One glutamate stands out at this site: it sits on a target helix, and a loop of the starting nanobody gathers around it with hydrogen bonds from both backbone and side chain. The target is a ferredoxin from Alphaproteobacteria. All structures and binding effects here are computed, and it would take experiments to confirm them.

Target sequence: MQHISPDMKSCIEACLACYSECLSTATGHCLQLGGKHVEPAHFKLMMACVEICRTSAHFMLIGTEHHKHTCRECAEICRQCAADCERIGDMESCVEACRRCAESCEQMAA

Starting nanobody (VHH): QVQLVESGGGLVQPGGSLRLSCAASGFFFKFYAMNWVRQPPGKGLEWVSDISFLFGTITYVDSVEGRFTIIRDNDKKMVYLQMTSLKTEDTAVYYCAKDSPGGKRRRYDHEGQGTQVTVSS

Backbone model:
């Protein structure tokens, strides 16, 4: 990452952390709890968040200008995912990771 | 409420060593890059070092590289600054600072009182 700007490095880390937190929470914590934690809309939103976060990190790492488009979508999806996780509860780490990622991606897409 | 409590400062002679500590609470420490910044007498804040949260990527201001080492411990929510080969120009109040979400690096969001380092013959 030596040739990547400090702001982009920070955004890459936020995206990868959000990716990791959401994927492990959805497939572990949420599946074990059931009920509201496996509602189709919630689970699909977490998976969408996972996909856009890893894709945004990928584009930033390879240095393509397309990262601005994926980061814009990542910010929107992460905001929705954070709100949904907060509504359901017991996912505070995901809420924080998504909010941090959304803020970083918003600035990266600007 | 975000709290950052610095300690470990003191009076040392040039060439000496000190280890600064920063205890963090009130936020998810594992999701934030952490910084050391300093304020020399009569001057504004100067960025010293940072360490990223996921990969532990470290940077230093040129004047301290090779002499200072930043360390983080996510389990204890601690950041350290190991200082060696201290010079009189290192005299300052040292603060740790949490990186701002989505902001540019080197934001100076310190909350503590800092710890005084005085390097004098």
């Amino acid at each position: 990452m030596q040739h990547i700007s400090p702001d982009m490095k920070s955004c890459i880390e936020a995206c990868l952390a959000c990716y990791s937190e959401c994927l492990s929470t959805a497939t572990g914590h949420c599946l074990q709890l059931g009920g509201k934690h496996v509602e189709p809309a919630h689970f699909k939103l977490m998976m969408a968040c996972v996909e856009i976060c890893r894709t945004s990190a990928h584009f930033m790492l390879i240095g393509t200008e397309h990262h601005k488009h994926t980061c814009r979508e990542c910010a929107e999806i992460c905001r929705q995912c954070a709100a949904d996780c907060e509504r359901i509860g017991d996912m505070e780490s995901c809420v924080e990771a998504c909010r941090r990622c959304a803020e970083s991606c918003e600035q990266m897409a600007a | 409420q975000v709290q950052l409590v610095e300690s470990g400062g003191g009076l040392v002679q040039p060439g000496g060593s000190l280890r600064l500590s920063c205890a963090a609470s009130g936020f998810f420490f594992k999701f934030y890059a952490m910084n050391w910044v300093r304020q020399p007498p009569g001057k504004g804040l100067e960025w010293v070092s940072d360490i990223s949260f996921l990969f532990g990527t470290i940077t230093y201001v040129d004047s301290v590289e090779g002499r200072f080492t930043i360390i983080r411990d996510n389990d204890k929510k601690m950041v350290y600054l190991q200082m060696t080969s201290l010079k009189t120009e290192d005299t300052a109040v040292y603060y740790c600072a949490k990186d701002s979400p989505g902001g540019k690096r080197r934001r100076y969001d310190h909350e503590g009182q800092g710890t005084q380092v005085t390097v004098s013959s």

Numbering runs sequentially along each chain and follows no antibody scheme. That glutamate is the target's Glu13, held by the binder's Ser52, Phe53, Leu54 and Phe55. Nearby, the binder's Phe28, Phe31 and Tyr32 cover a target patch that includes Ser93, Glu96 and Arg100, while binder Lys30 forms a salt bridge with target Glu21. Each design is made from the best one so far, the incumbent, and compared with it.

## Design 1: L54V, G102T, K104I

With L54V, G102T and K104I, predicted binding is stronger. The shorter Val54 keeps its backbone hydrogen bond to target Glu13 but gives up Leu16, and binder Phe53 gains contact with target Ala14 and Arg100. Binder positions 102 and 104 only graze the target, before and after. A better-seated Phe53 may explain the gain, though no single edit can be credited. All three carry forward in the new incumbent.

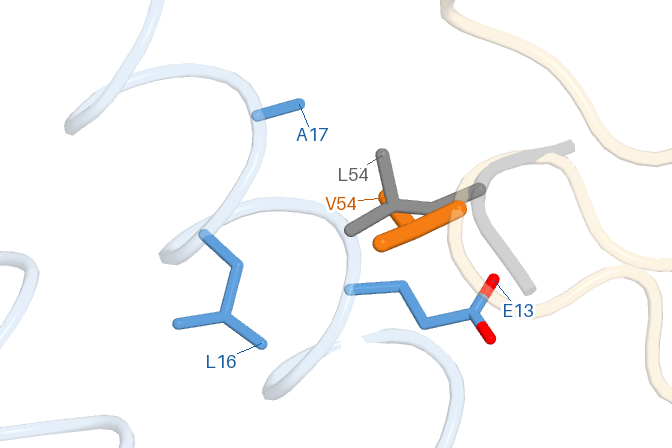
L54V beside target Glu13, Leu16 and Ala17, with the old side chain in gray, the new in orange and target residues in blue. Throughout, dashed lines are the polar contacts of just the one model drawn; a bond that most other predictions lack is treated as absent in the text.

## Design 2: F28L, F31V

F28L and F31V come out far behind in the prediction. In the incumbent, Phe28 rests on target Glu92, Ser93 and Glu96, while Phe31 spans from Ala17 and Glu21 to Ser93, Glu96 and Ala97. The variant cannot be placed reliably. Smaller aliphatic side chains probably cannot cover this surface as the flat rings do.

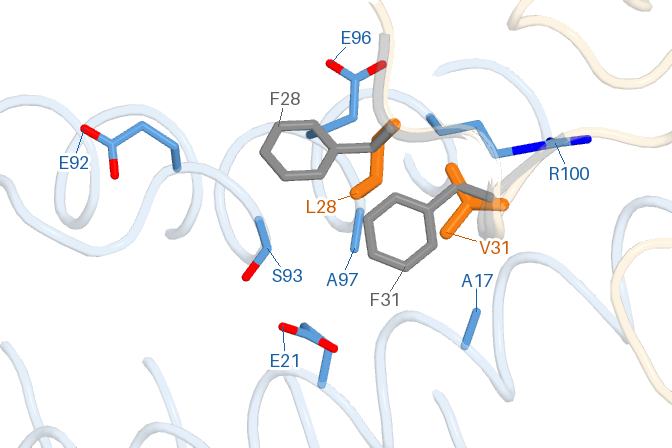
F31V and F28L overlaid on the incumbent's pose, near target Ala17, Glu21, Ser93 and Glu96.

## Design 3: F53H, F55N, S100I

Predicted binding is much weaker after F53H, F55N and S100I. Phe53 normally lies over target Ala14 and Ala17, Phe55 meets target Met1 and Leu16, and binder Ser100 only brushes target Arg100. No dependable complex emerges. Putting polar groups against those nonpolar surfaces is a plausible cause, although the bulkier Ile100 could contribute too.

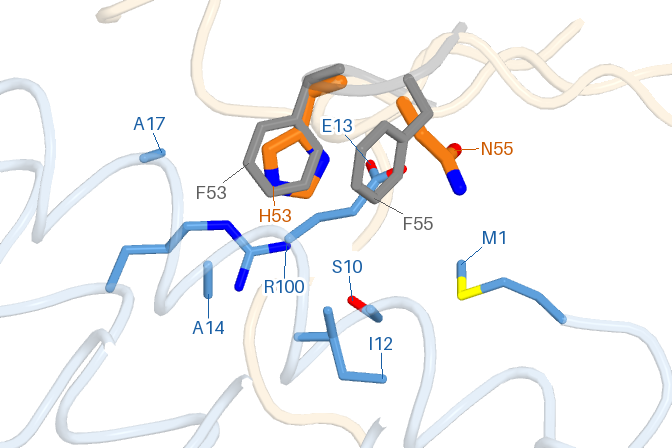
F53H and F55N on the incumbent's pose, with target Met1, Glu13, Ala14 and Ala17.

## Design 4: F28H, Y32A

Pairing F28H with Y32A leaves the design far behind in the prediction. The nanobody adopts a different pose, where His28 skims target Ser20 and Ser24 instead of the Glu92 to Glu96 patch. Ala32 makes no lasting contact, whereas Tyr32 hydrogen-bonds to target Glu96 and leans on Arg100. Together, the original rings appear to help set the binder's orientation.

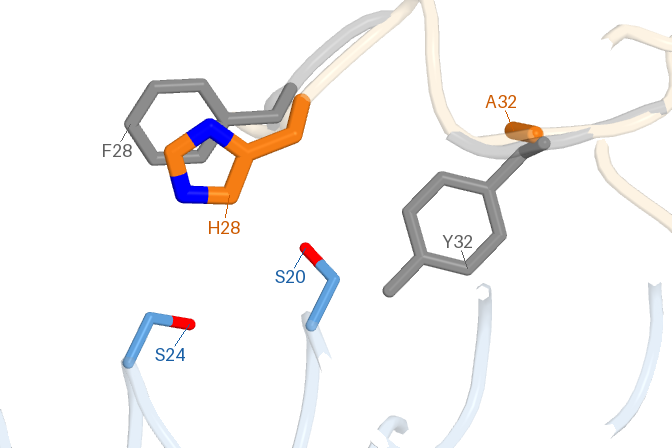
F28H and Y32A with target Ser20 and Ser24, the old binder laid onto the new pose.

## Design 5: Y32E, P101H

Y32E and P101H weaken predicted binding sharply. The variant's position is uncertain, so only the old contacts offer clues. Glu32 would bring a negative charge to where tyrosine bonds with the target's acidic Glu96. His101 replaces a compact, rigid proline that sits against target Arg100 and Glu103. Either change could upset the fit.

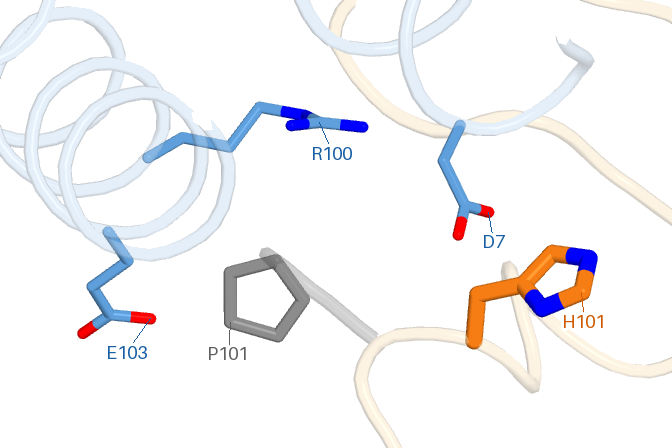
P101H superimposed on the incumbent's pose, near target Asp7, Arg100 and Glu103.

## Design 6: F31W, F53N

The prediction puts F31W with F53N far behind the incumbent. Both original phenylalanines touch target Ala17, in the middle of the site, and without them no convincing pose is found. Tryptophan may be too large for the space at 31, while asparagine gives up most of the nonpolar surface at 53.

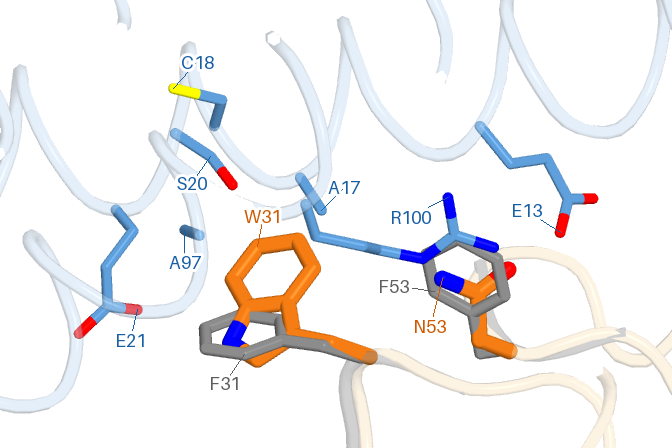
F31W and F53N on the incumbent's pose, among target Glu13, Ala17, Glu21 and Arg100.

## Design 7: V54I, I104K, R105G

With V54I, I104K and R105G, predicted binding is weaker. Ile54 still holds target Glu13 and adds Ala17, but binder Phe53 loses target Arg100. The restored Lys104 settles against target Asp7, while Gly105 gives up the arginine's contact with target Pro6 and its backbone hydrogen bond to Asp7. These losses seem to outweigh the gains.

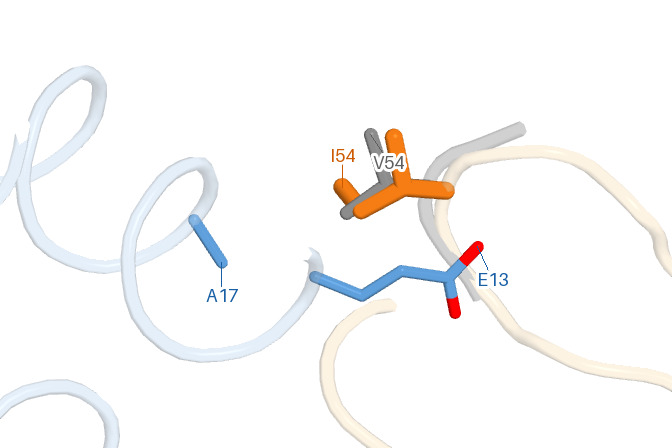
V54I next to target Glu13 and Ala17.

## Design 8: K30F, F53W, T57N

K30F, F53W and T57N together give much weaker predicted binding, with no trustworthy pose. Phenylalanine cannot replace Lys30's salt bridge to target Glu21, and tryptophan may crowd the spot Phe53 occupies over target Ala14 and Ala17. Thr57 has only a glancing contact with target Glu13, making its edit a less obvious suspect.

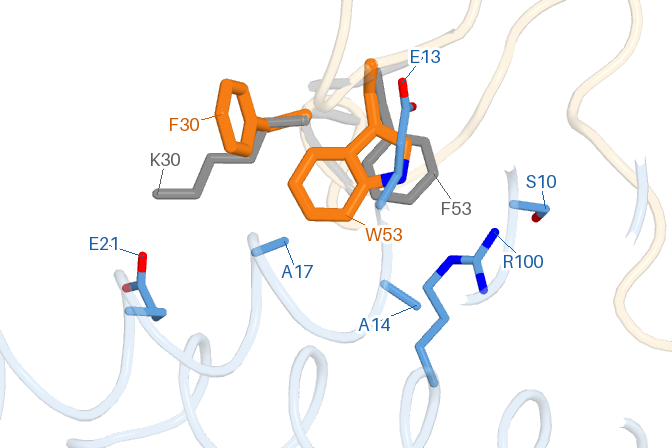
F53W and K30F overlaid on the incumbent's pose, with target Glu13, Ala14, Ala17 and Glu21.

## Design 9: V54K, P101W

A design carrying V54K and P101W falls far behind in the prediction. Lysine near target Glu13 might sound attractive, but Val54 bonds to that residue through its backbone, which needs no charged side chain. Tryptophan, meanwhile, demands much more room than Pro101 takes beside target Arg100 and Glu103. The modelled complex is too uncertain to separate these effects.

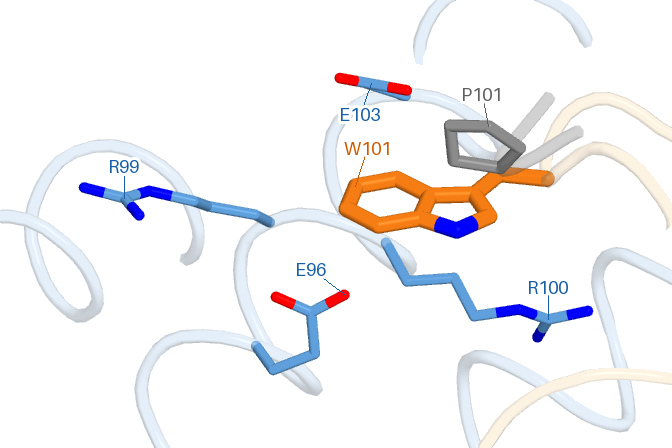
P101W with target Glu96, Arg99, Arg100 and Glu103.

## Design 10: G56L, I58T, T102S

G56L, I58T and T102S leave predicted binding about the same. Binder positions 56 and 58 have no persistent contact in either version, which may explain their tolerance. Ser102 sits closer against target Glu103 than threonine does, and binder Phe55 picks up target Ile12, but binder Arg105 loses target Pro6. The incumbent stays.

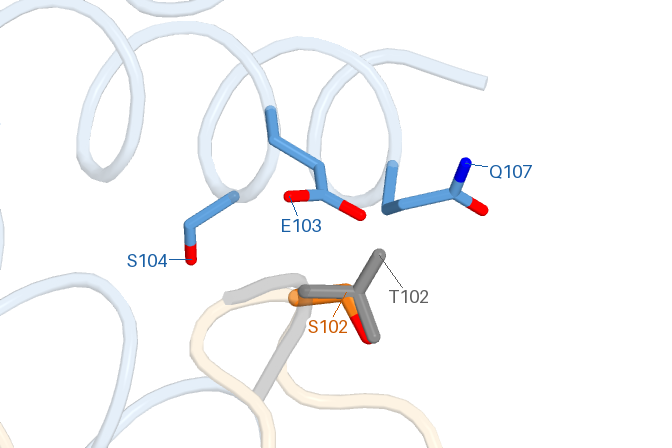
T102S beside target Glu103, Ser104 and Gln107.

## Design 11: F28H, S52N

Predicted binding drops steeply with F28H and S52N, and the variant has no well-defined placement. Histidine offers a smaller, more polar ring than the one Phe28 lays on target Glu92, Ser93 and Glu96. Asparagine can form hydrogen bonds, but it may be too long to reproduce the one between Ser52 and target Glu13.

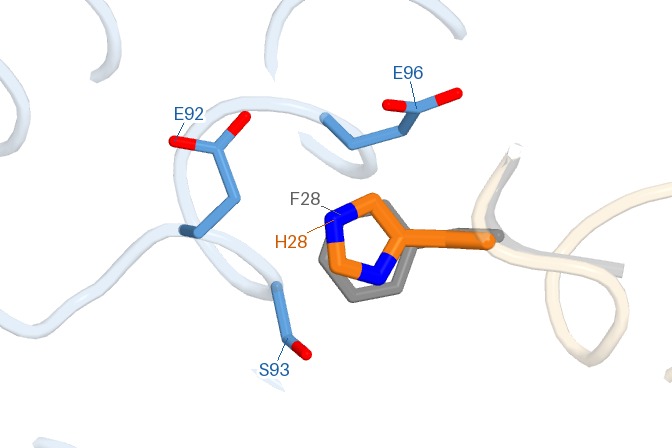
F28H near target Glu92, Ser93 and Glu96.

## Design 12: F31H, P101Y, T102I

The combination of F31H, P101Y and T102I comes out far behind in the prediction. Phe31 and Pro101 each have a backbone hydrogen bond with target Arg100, whereas Thr102 is peripheral. The new contacts cannot be read with confidence, but a polar ring at 31 and extra bulk at 101 could both disturb the fit around that arginine.

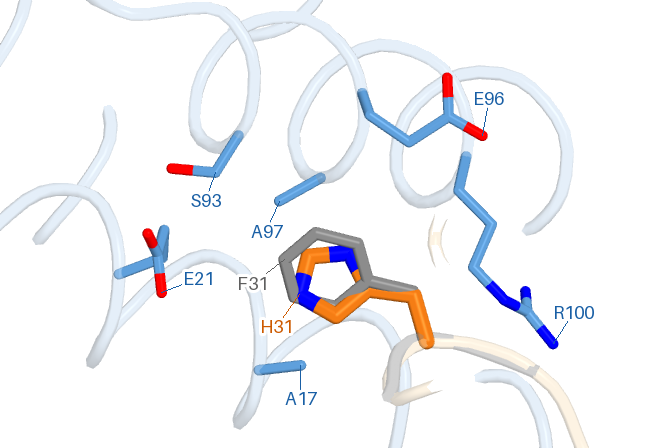
F31H on the incumbent's pose, surrounded by target Ala17, Glu21, Ser93, Glu96, Ala97 and Arg100.

## Design 13: Y32F, R105K

After Y32F and R105K, predicted binding is much weaker. Both edits are conservative, yet no reliable pose remains. Phenylalanine lacks the hydroxyl of Tyr32, which points to the hydrogen bond with target Glu96 as important. That remains an inference, since Lys105 may also alter the arginine's contacts with target Pro6 and Asp7.

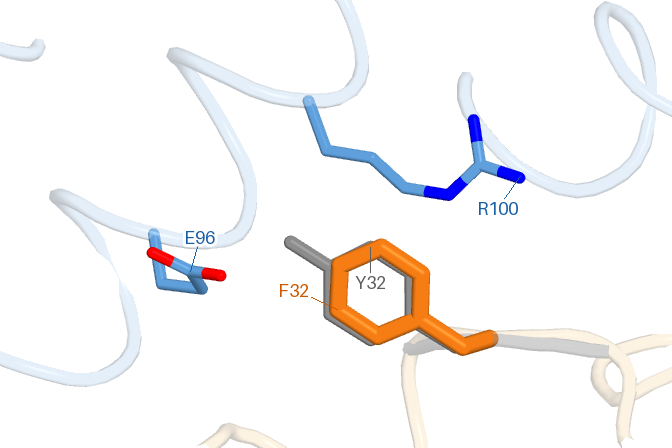
Y32F laid onto the incumbent's pose, beside target Glu96 and Arg100.

## Design 14: F28W, F53L, T102V

F28W, F53L and T102V trail the incumbent by a wide margin in the prediction. The ring over target Glu92, Ser93 and Glu96 grows, while the ring reaching target Ala14, Ala17 and Arg100 disappears; Thr102 has little contact to lose. The resulting arrangement is unclear, but the outcome suggests that shape matters as well as hydrophobicity.

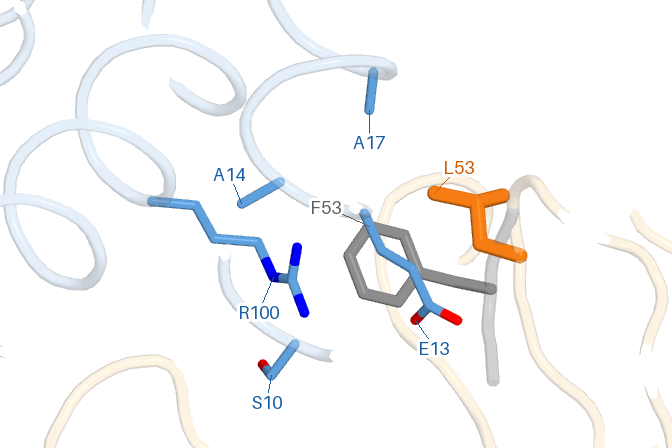
F53L with target Ser10, Glu13, Ala14, Ala17 and Arg100.

## Design 15: F28S, F53Y

Predicted binding is far weaker with F28S and F53Y, and the binder cannot be confidently located. Serine strips away the broad surface Phe28 presents to target Glu92, Ser93 and Glu96. Tyrosine adds a hydroxyl to the ring over target Ala14 and Ala17, though its effect cannot be separated from the change at 28.

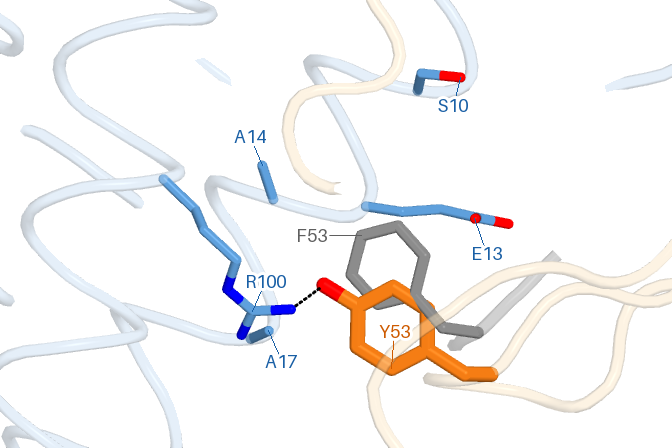
F53Y near target Ser10, Glu13, Ala14, Ala17 and Arg100.

## Design 16: F29L, S100A

F29L and S100A come out far ahead in the prediction. Their own contacts do not explain it: binder position 29 has no stable hold on the target either way, and Ala100, like serine, only brushes target Arg100.

The gains appear elsewhere. Binder Phe28 adds a backbone hydrogen bond to target Glu96, Phe55 reaches target Ile12, and Thr57 hydrogen-bonds to target Lys9. One or both smaller side chains may let the loops settle more favorably. Both edits carry forward in the new incumbent.

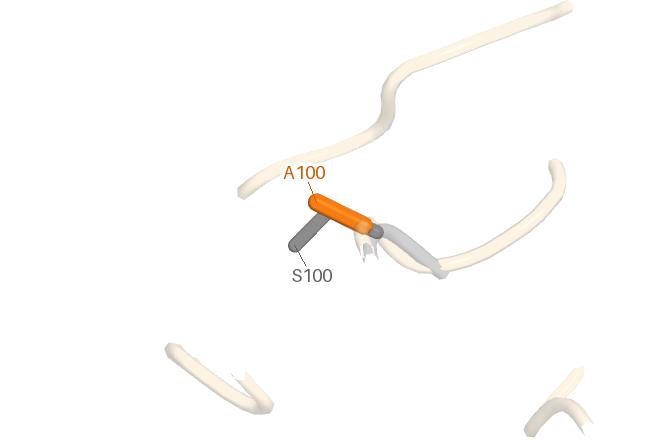
S100A, with no target residue close enough to be drawn.

## Design 17: Y32D, P101T, G103L

Y32D, P101T and G103L make predicted binding much weaker and leave the pose unresolved. Aspartate puts an acid where Tyr32 bonds to target Glu96. Threonine may reshape the loop at Pro101, whose backbone now bonds to target Arg100 and Ser104. Leucine adds bulk where Gly103 passes lightly by target Asp7, Ser10, Arg100 and Ser104. Any of these could contribute.

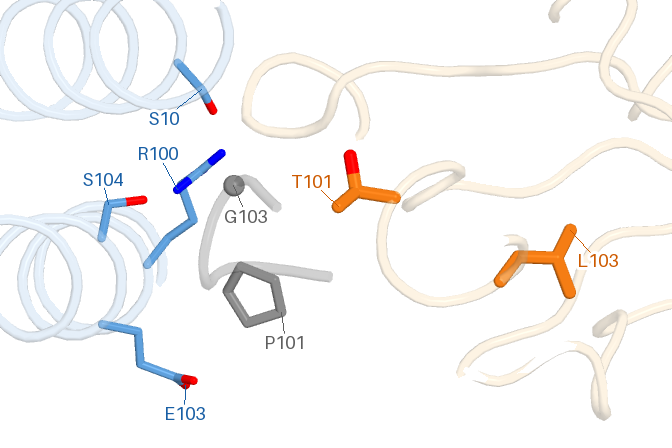
P101T and G103L on the incumbent's pose, with target Ser10, Arg100, Glu103 and Ser104.

## What this target wants

Design 16 is the best overall. It carries F29L, L54V, S100A, G102T and K104I, has a confidently modelled interface, and is predicted to bind much more strongly than the start.

Final sequence: QVQLVESGGGLVQPGGSLRLSCAASGFFLKFYAMNWVRQPPGKGLEWVSDISFVFGTITYVDSVEGRFTIIRDNDKKMVYLQMTSLKTEDTAVYYCAKDAPTGIRRRYDHEGQGTQVTVSS

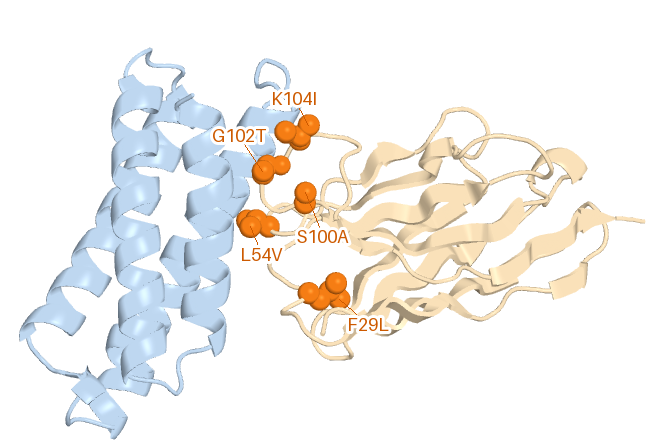
The final complex, with the target in pale blue, the binder in pale orange and side chains that differ from the start as orange spheres.

The predictions favor phenylalanines at binder positions 28, 31, 53 and 55, lying across the target's small helical residues, its nonpolar side chains and the carbon stems of its charged ones. Polar contacts complete the fit: binder Ser52 and the backbone of 53 to 55 hold target Glu13, Tyr32 bonds to target Glu96, Lys30 pairs with target Glu21, and Thr57 reaches target Lys9. A compact Pro101 suits the surface at target Arg100 and Glu103.

They disfavor designs that resize those rings or make them polar, drop the tyrosine at 32, or replace Pro101, although every such edit is tested alongside others. The predicted gains come from keeping this core and adjusting its neighbors, with leucine at 29, valine at 54, alanine at 100, threonine at 102 and isoleucine at 104.